User: My target is an HD domain-containing protein from Marinifilaceae: MYDSKNYISKVEEFVTDLLCDLPENLCYHNLKHTKEVVEACKEIAKNSALSTSDTEIVIIAAWFHDAGHAVTYFGHEKAGTKIAKEFLSQINYPDSKIKKVINCILATHYPPQPTNELERILCDADMYHLSLDDYESRSFSLLKELETVTSTKIPKQYWCDKNLEFLKDHCYFTTYGKKVLQFLKEKNLKKYFWSHCNCK

My starting design is an 81-residue minibinder: MSRHEFMFRGVRAFVRDLQRNVPLAEPVEIARGMRGILRYALMKAREEGGEEGEQEVIELSRALERAWRAYKERNGLPPGN

The two are predicted to dock like this:
Amino acid sequence: MYDSKNYISKVEEFVTDLLCDLPENLCYHNLKHTKEVVEACKEIAKNSALSTSDTEIVIIAAWFHDAGHAVTYFGHEKAGTKIAKEFLSQINYPDSKIKKVINCILATHYPPQPTNELERILCDADMYHLSLDDYESRSFSLLKELETVTSTKIPKQYWCDKNLEFLKDHCYFTTYGKKVLQFLKEKNLKKYFWSHCNCK
Amino acid sequence: MSRHEFMFRGVRAFVRDLQRNVPLAEPVEIARGMRGILRYALMKAREEGGEEGEQEVIELSRALERAWRAYKERNGLPPGN
């Protein structure tokens, strides 16, 4: 008898341990993002009438989608698929499902061009934060992290301008994404435009 | 979502702004920031020994410097910034 919760629990434990090998601050931020994407996948899948099996596949893909950051700076999606394939094979996850997990992870490579519903769900989940009330504060936290890590400064107005362009250029793929998440993102676009593009 | 692709997206967007001669309020400060991002990325690529990553950074750095040089010339900015 198939037990999807057993596979997901094993994956969750493995990825959590893997990400906690990173410096403490990076571990916290990467794990938080991964958990948010997992919860977003559950929300989108529930509203997409996905089977239990397909829901499991996309949740597992969500856990692994950024796992490559534990081992590499460049090519993290490819590294993540290698990590996923090795672990999922070790726990006897079916090969046909492993292939679907891998393809979902690869689909998140920017700019995403998903070719099926599972891939569209993970791509939308990966960009779920564009629809959140705290998008503005997340954007500035990312700028601060980037400036710290690179020992650089980027003018805040330019950062605001590029984030506005990104919000305008981005479109969700799933029906739920287009109907619900897009609406919330457009509220952020209006709020972000007023509050940050005028912060001279 | 790729952290480093997000950074490169920012650099590529700046290169496009330069190529399109977009009016920029603080172009020298932005260019300095983008160079710093690429310097950091080059360090990381060399640290990993990844030839593809290093090549990507080098190609983007060359594109930035070509676009920046042309932009400065078109807009009367000092060539040494």

What does the site look like?

Advisor: The binder's first two helices cover several aromatic and hydrophobic patches on the target: a loop carrying Y73 and F74, another carrying Y110, and a helical surface including L142, L146, Y158, W159 and F166. All structures and binding changes here are computed from modelled interfaces, not measured. Each variant is compared with the parent sequence, meaning the best design so far.

User: Binder R9, in helix 1, lies against target Y110 and F166. What does R9E do?

Advisor: It is predicted to be neutral, so the parent sequence stays. E9 keeps target Y110 but loses F166, while binder R3 gains target H29 and L142. Tolerance of a charge reversal suggests that the positive charge contributes little.

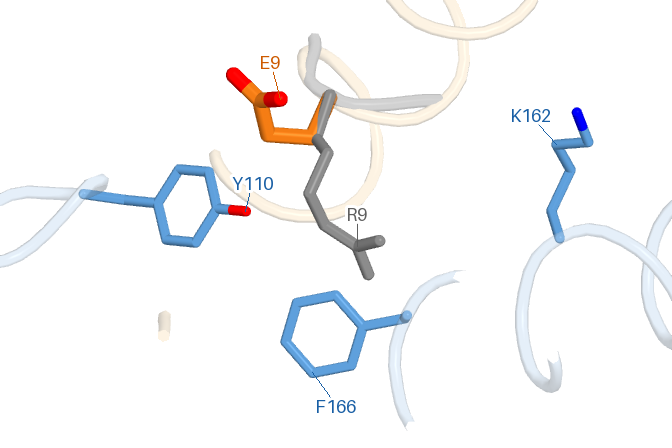
R9E beside target Y110, K162 and F166, with the old side chain gray, the new one orange and target residues blue. Only one of the repeated predictions is pictured each time, with dashes for its possible hydrogen bonds; the text counts only contacts that most of the models share.

User: What about L24A? This binder loop leucine rests on target Y158.

Advisor: That mutation is predicted to be strongly deleterious and is dropped. No reliable bound arrangement emerges, so there are no new contacts to read. Alanine may be too short to cover the tyrosine ring.

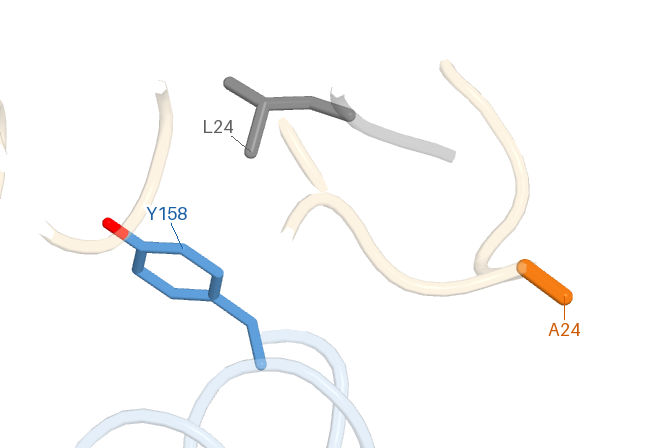
L24A overlaid on the parent's pose, with target Y158.

User: Binder H4, in helix 1, touches target Y73 and hydrogen-bonds to its backbone. How does H4D fare?

Advisor: It is predicted to be strongly deleterious, so H4 stays. The binder cannot be placed with confidence. One possible cause is the cost of partly burying a negative charge against this target loop.

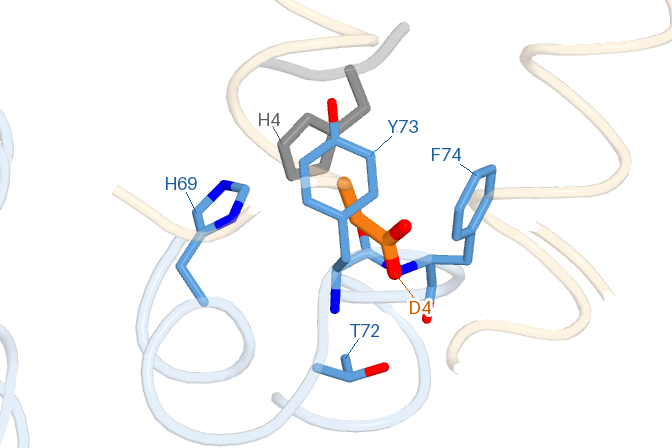
H4D overlaid on the parent's pose, with target H69, T72, Y73 and F74.

User: And E56M, where the binder's helix 3 glutamate only grazes target F74?

Advisor: This variant is predicted to be strongly deleterious and is set aside. It yields no dependable complex, and such a marginal original contact does not explain so large an effect.

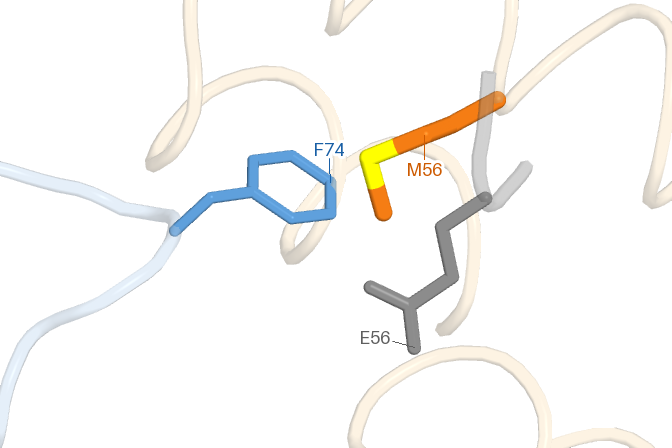
E56M overlaid on the parent's pose, near target F74.

User: Binder E5, in helix 1, just brushes target H109 and Y110. What happens with E5F?

Advisor: The change is predicted to be neutral and is not kept. F5 settles against target Y110 and F166, and binder M1 and R3 gain contacts, but binder H4 loses its backbone hydrogen bond. The extra aromatic contact apparently brings no net advantage.

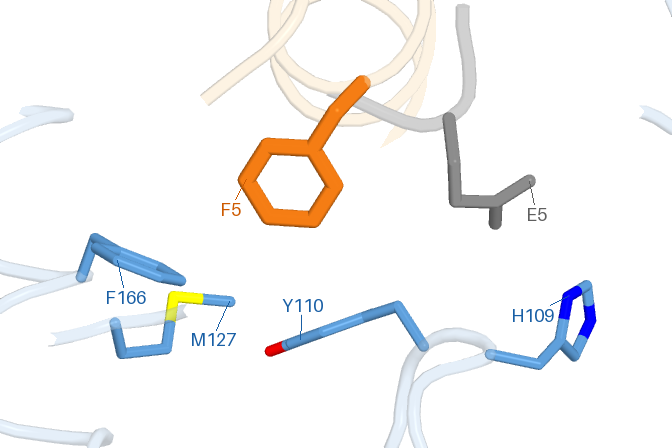
E5F among target H109, Y110, M127 and F166.

User: Binder K44, in helix 2, leans on target Y73. What does K44S do?

Advisor: K44S is predicted to be neutral, leaving the parent sequence unchanged. Serine still reaches target Y73, so the long charged chain seems dispensable. Elsewhere, binder R9 gains a hydrogen bond to target N163 while binder H4 loses its own.

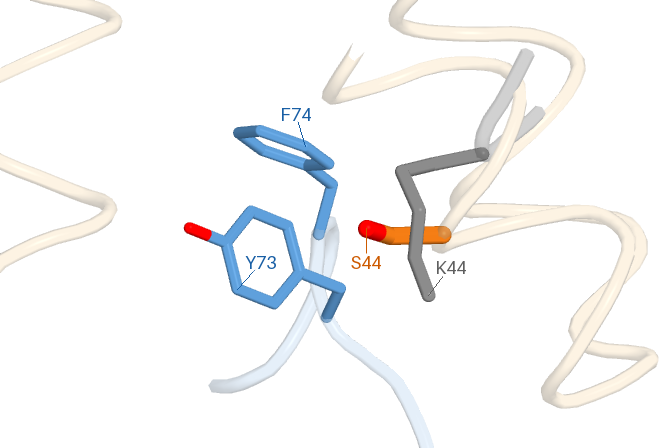
K44S beside target Y73 and F74.

User: How about I30F? This isoleucine in binder helix 2 sits against target P155 and Y158.

Advisor: It is predicted to be strongly deleterious, and I30 remains. F30 touches the same residues, but target Y158 loses both its hydrogen bond with binder D17 and its contact with binder L24. The bulky ring probably disturbs the fit around that tyrosine.

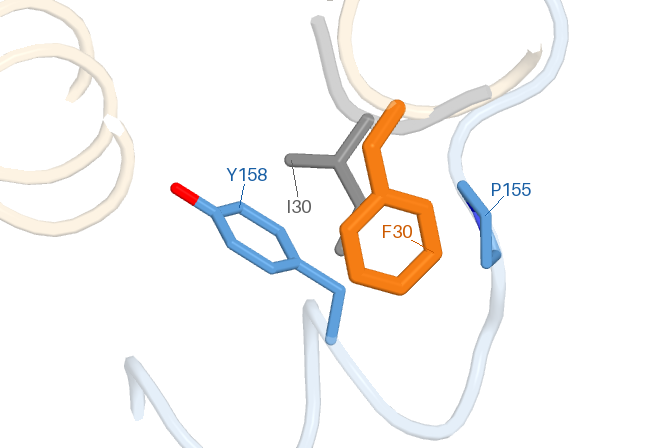
I30F with target P155 and Y158.

User: Binder S2, in the N-terminal loop, makes only glancing contact with target H76. What about S2H?

Advisor: This one is predicted to be neutral and is not carried forward. H2 contacts and hydrogen-bonds to target D66 and H69, while binder H4 loses its backbone bond. The new polar bonds may only repay the cost of displacing water.

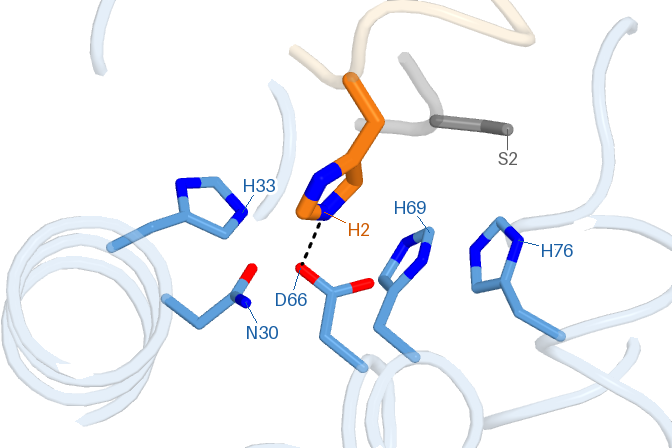
S2H near target D66, H69 and H76, with the parent overlaid on the variant's pose.

User: Back at binder H4, with its contact and backbone bond to target Y73, what does H4S do?

Advisor: Serine is predicted to be neutral here, so the parent sequence stands. S4 preserves both interactions. The histidine ring therefore looks unnecessary, which suggests that aspartate's problem is its charge more than its smaller size.

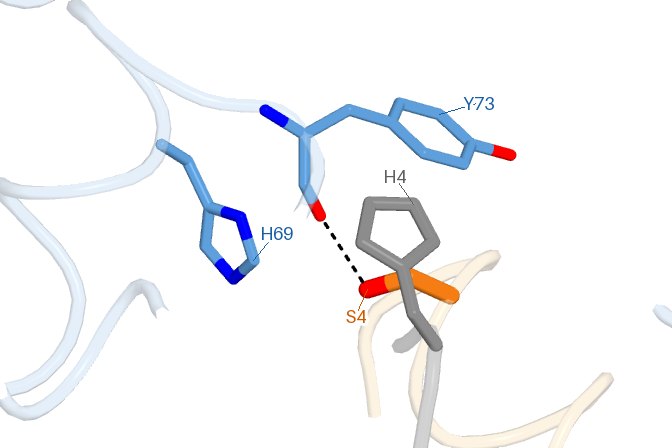
H4S beside target H69 and Y73.

User: Binder G50 lies in a loop and has no consistent target contact. What is the effect of G50S?

Advisor: It is predicted to be beneficial, and G50S joins the parent sequence. S50 only skims target F74. Binder E5 gains a hydrogen bond to the backbone of target Y110, and binder H4 loses its bond to target Y73. These contacts do not clearly explain the gain, though serine may steady the loop between helices 2 and 3.

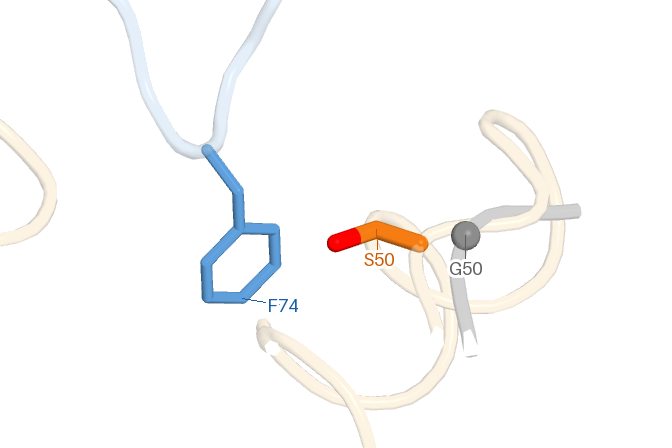
G50S near target F74.

User: On that background, what about R9W, replacing the arginine that lies against target Y110 and F166?

Advisor: R9W is predicted to be beneficial and is carried forward with G50S. W9 keeps both contacts and adds target K162 and E165, while binder F6 also reaches target F166. The broad indole probably covers the aromatic rings and the neighbouring side chains' carbon stems better than arginine or glutamate can.

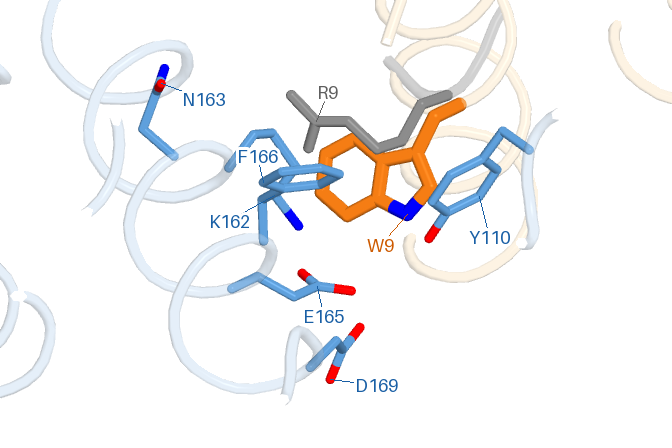
R9W among target Y110, K162, E165 and F166.

User: Binder E48, in helix 2, touches target T72 and Y73 and hydrogen-bonds to the backbone of Y73 and F74. How does E48Y compare?

Advisor: The swap is predicted to be neutral, so E48 stays. Y48 instead meets target L22, A70, V71 and T72 and bonds to the backbone of H69, while binder A45 loses target F74. This looks like an even trade between two ways of holding that region.

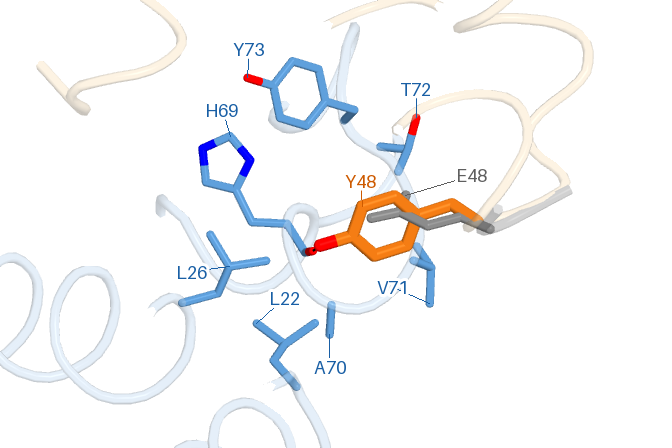
E48Y near target L22, H69, A70, V71 and T72, with the parent overlaid on the variant's pose.

User: Binder G10, in helix 1, has no regular partner on the target. What does G10L do?

Advisor: Leucine is predicted to be beneficial, making the parent sequence G50S+R9W+G10L. L10 nestles against target W159 and K162, and binder M34 shifts from target Y158 to I154. Leucine likely fills space that glycine leaves empty, and it also favors a helix more.

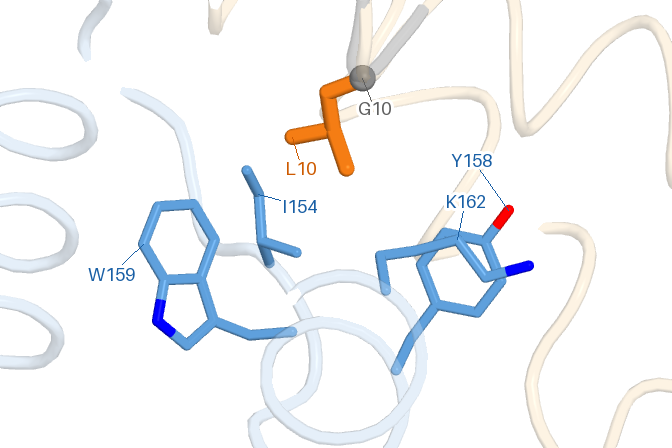
G10L with target I154, Y158, W159 and K162.

User: Binder E5 now touches target H76 and Y110, hydrogen-bonds to H109 and the Y110 backbone, and sits near the like-charged E77. What about E5S?

Advisor: It is predicted to be neutral and is not adopted. S5 retains only a faint contact with target Y110. Relief of charge repulsion may offset the lost bonds, and together with E5F this suggests a permissive position.

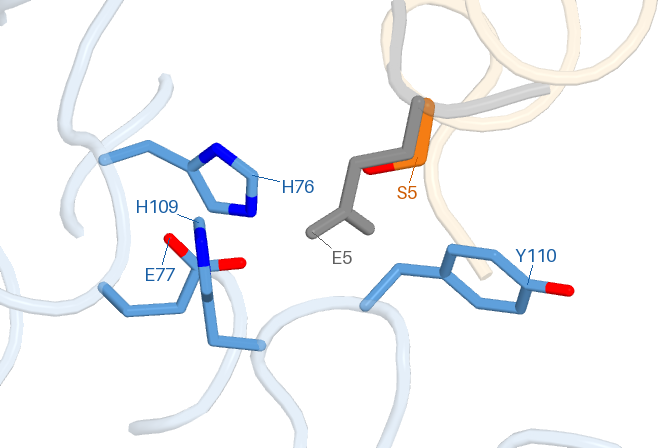
E5S among target H76, E77, H109 and Y110.

User: And S50N, at the binder loop serine that skims target F74?

Advisor: Asparagine is predicted to be neutral, so S50 is retained. N50 touches target F74 just as lightly. That fits the idea that replacing the flexible glycine matters more than any particular contact.

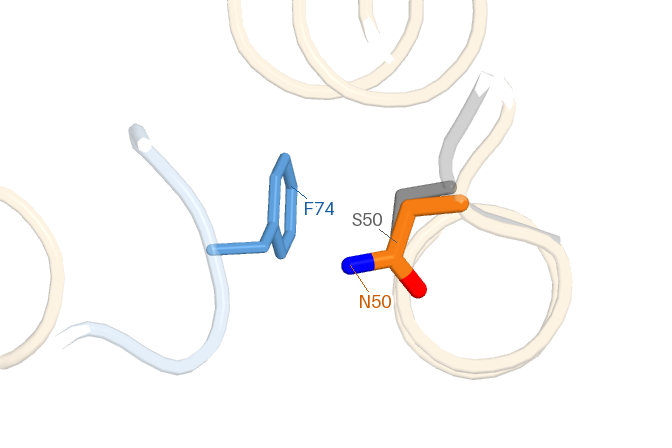
S50N near target F74.

User: Binder I30 still sits against target P155 and Y158. What happens with I30H?

Advisor: This mutation is predicted to be deleterious and is left out. H30 keeps both partners, but binder E26 loses target P155 and binder M34 moves from target I154 back to Y158. As with phenylalanine, a flat ring seems to fit less well than a branched aliphatic chain.

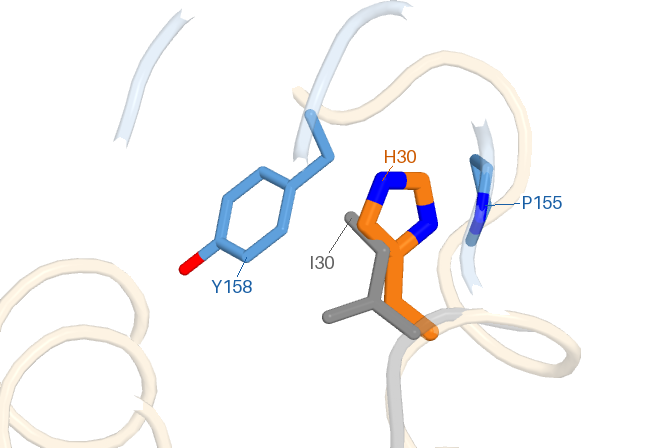
I30H with target P155 and Y158.

User: Binder Y40, in helix 2, contacts target Y73, V149 and T150. What does Y40F do?

Advisor: Removing the hydroxyl is predicted to be neutral, and Y40 stays. F40 has the same partners, so the ring probably provides the useful contact.

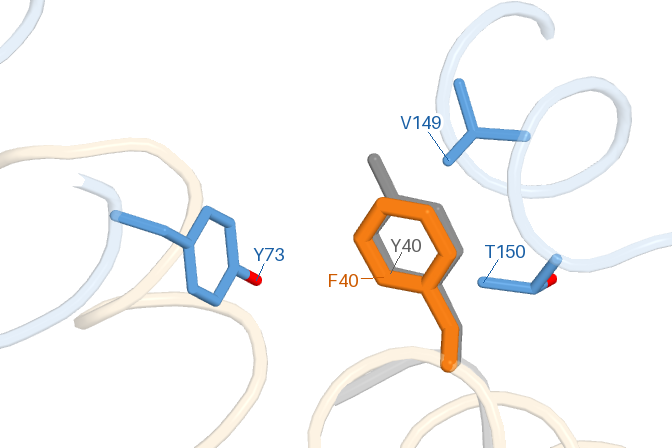
Y40F beside target Y73, V149 and T150.

User: Which sequence is best overall?

Advisor: The combination R9W+G10L+G50S is predicted to be strongly beneficial relative to the start, and its interface is modelled with confidence.

Its sequence is: MSRHEFMFWLVRAFVRDLQRNVPLAEPVEIARGMRGILRYALMKAREEGSEEGEQEVIELSRALERAWRAYKERNGLPPGN

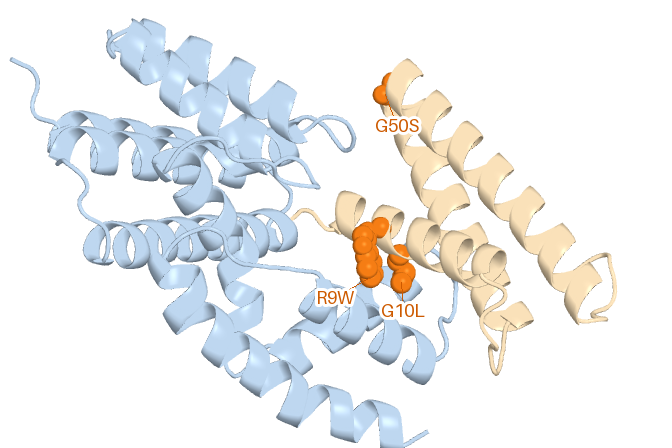
The whole final complex, with the target pale blue, the binder pale orange and the side chains of R9W, G10L and G50S as orange spheres.

User: What does this target want from a binder?

Advisor: The predictions favor broad hydrophobic coverage from binder helix 1: a large aromatic at position 9 against target Y110 and F166, and leucine at 10 against target W159 and K162. Binder F6, M7, F8 and F14 extend that face, although no variant tests them.

Around target P155 and Y158, they favor aliphatic side chains of the existing size, namely binder L24 and I30. Near target Y73 and F74, they accept histidine or serine at binder position 4 and tyrosine or phenylalanine at 40, and prefer serine or asparagine to glycine at loop position 50. Binder positions 2, 5, 44 and 48 tolerate the substitutions tried, and extra contacts there do not improve predicted binding.

The changes to avoid in the binder are aspartate at 4, trimming 24 to alanine, a ring at 30 and, for reasons the contacts leave unclear, methionine at 56.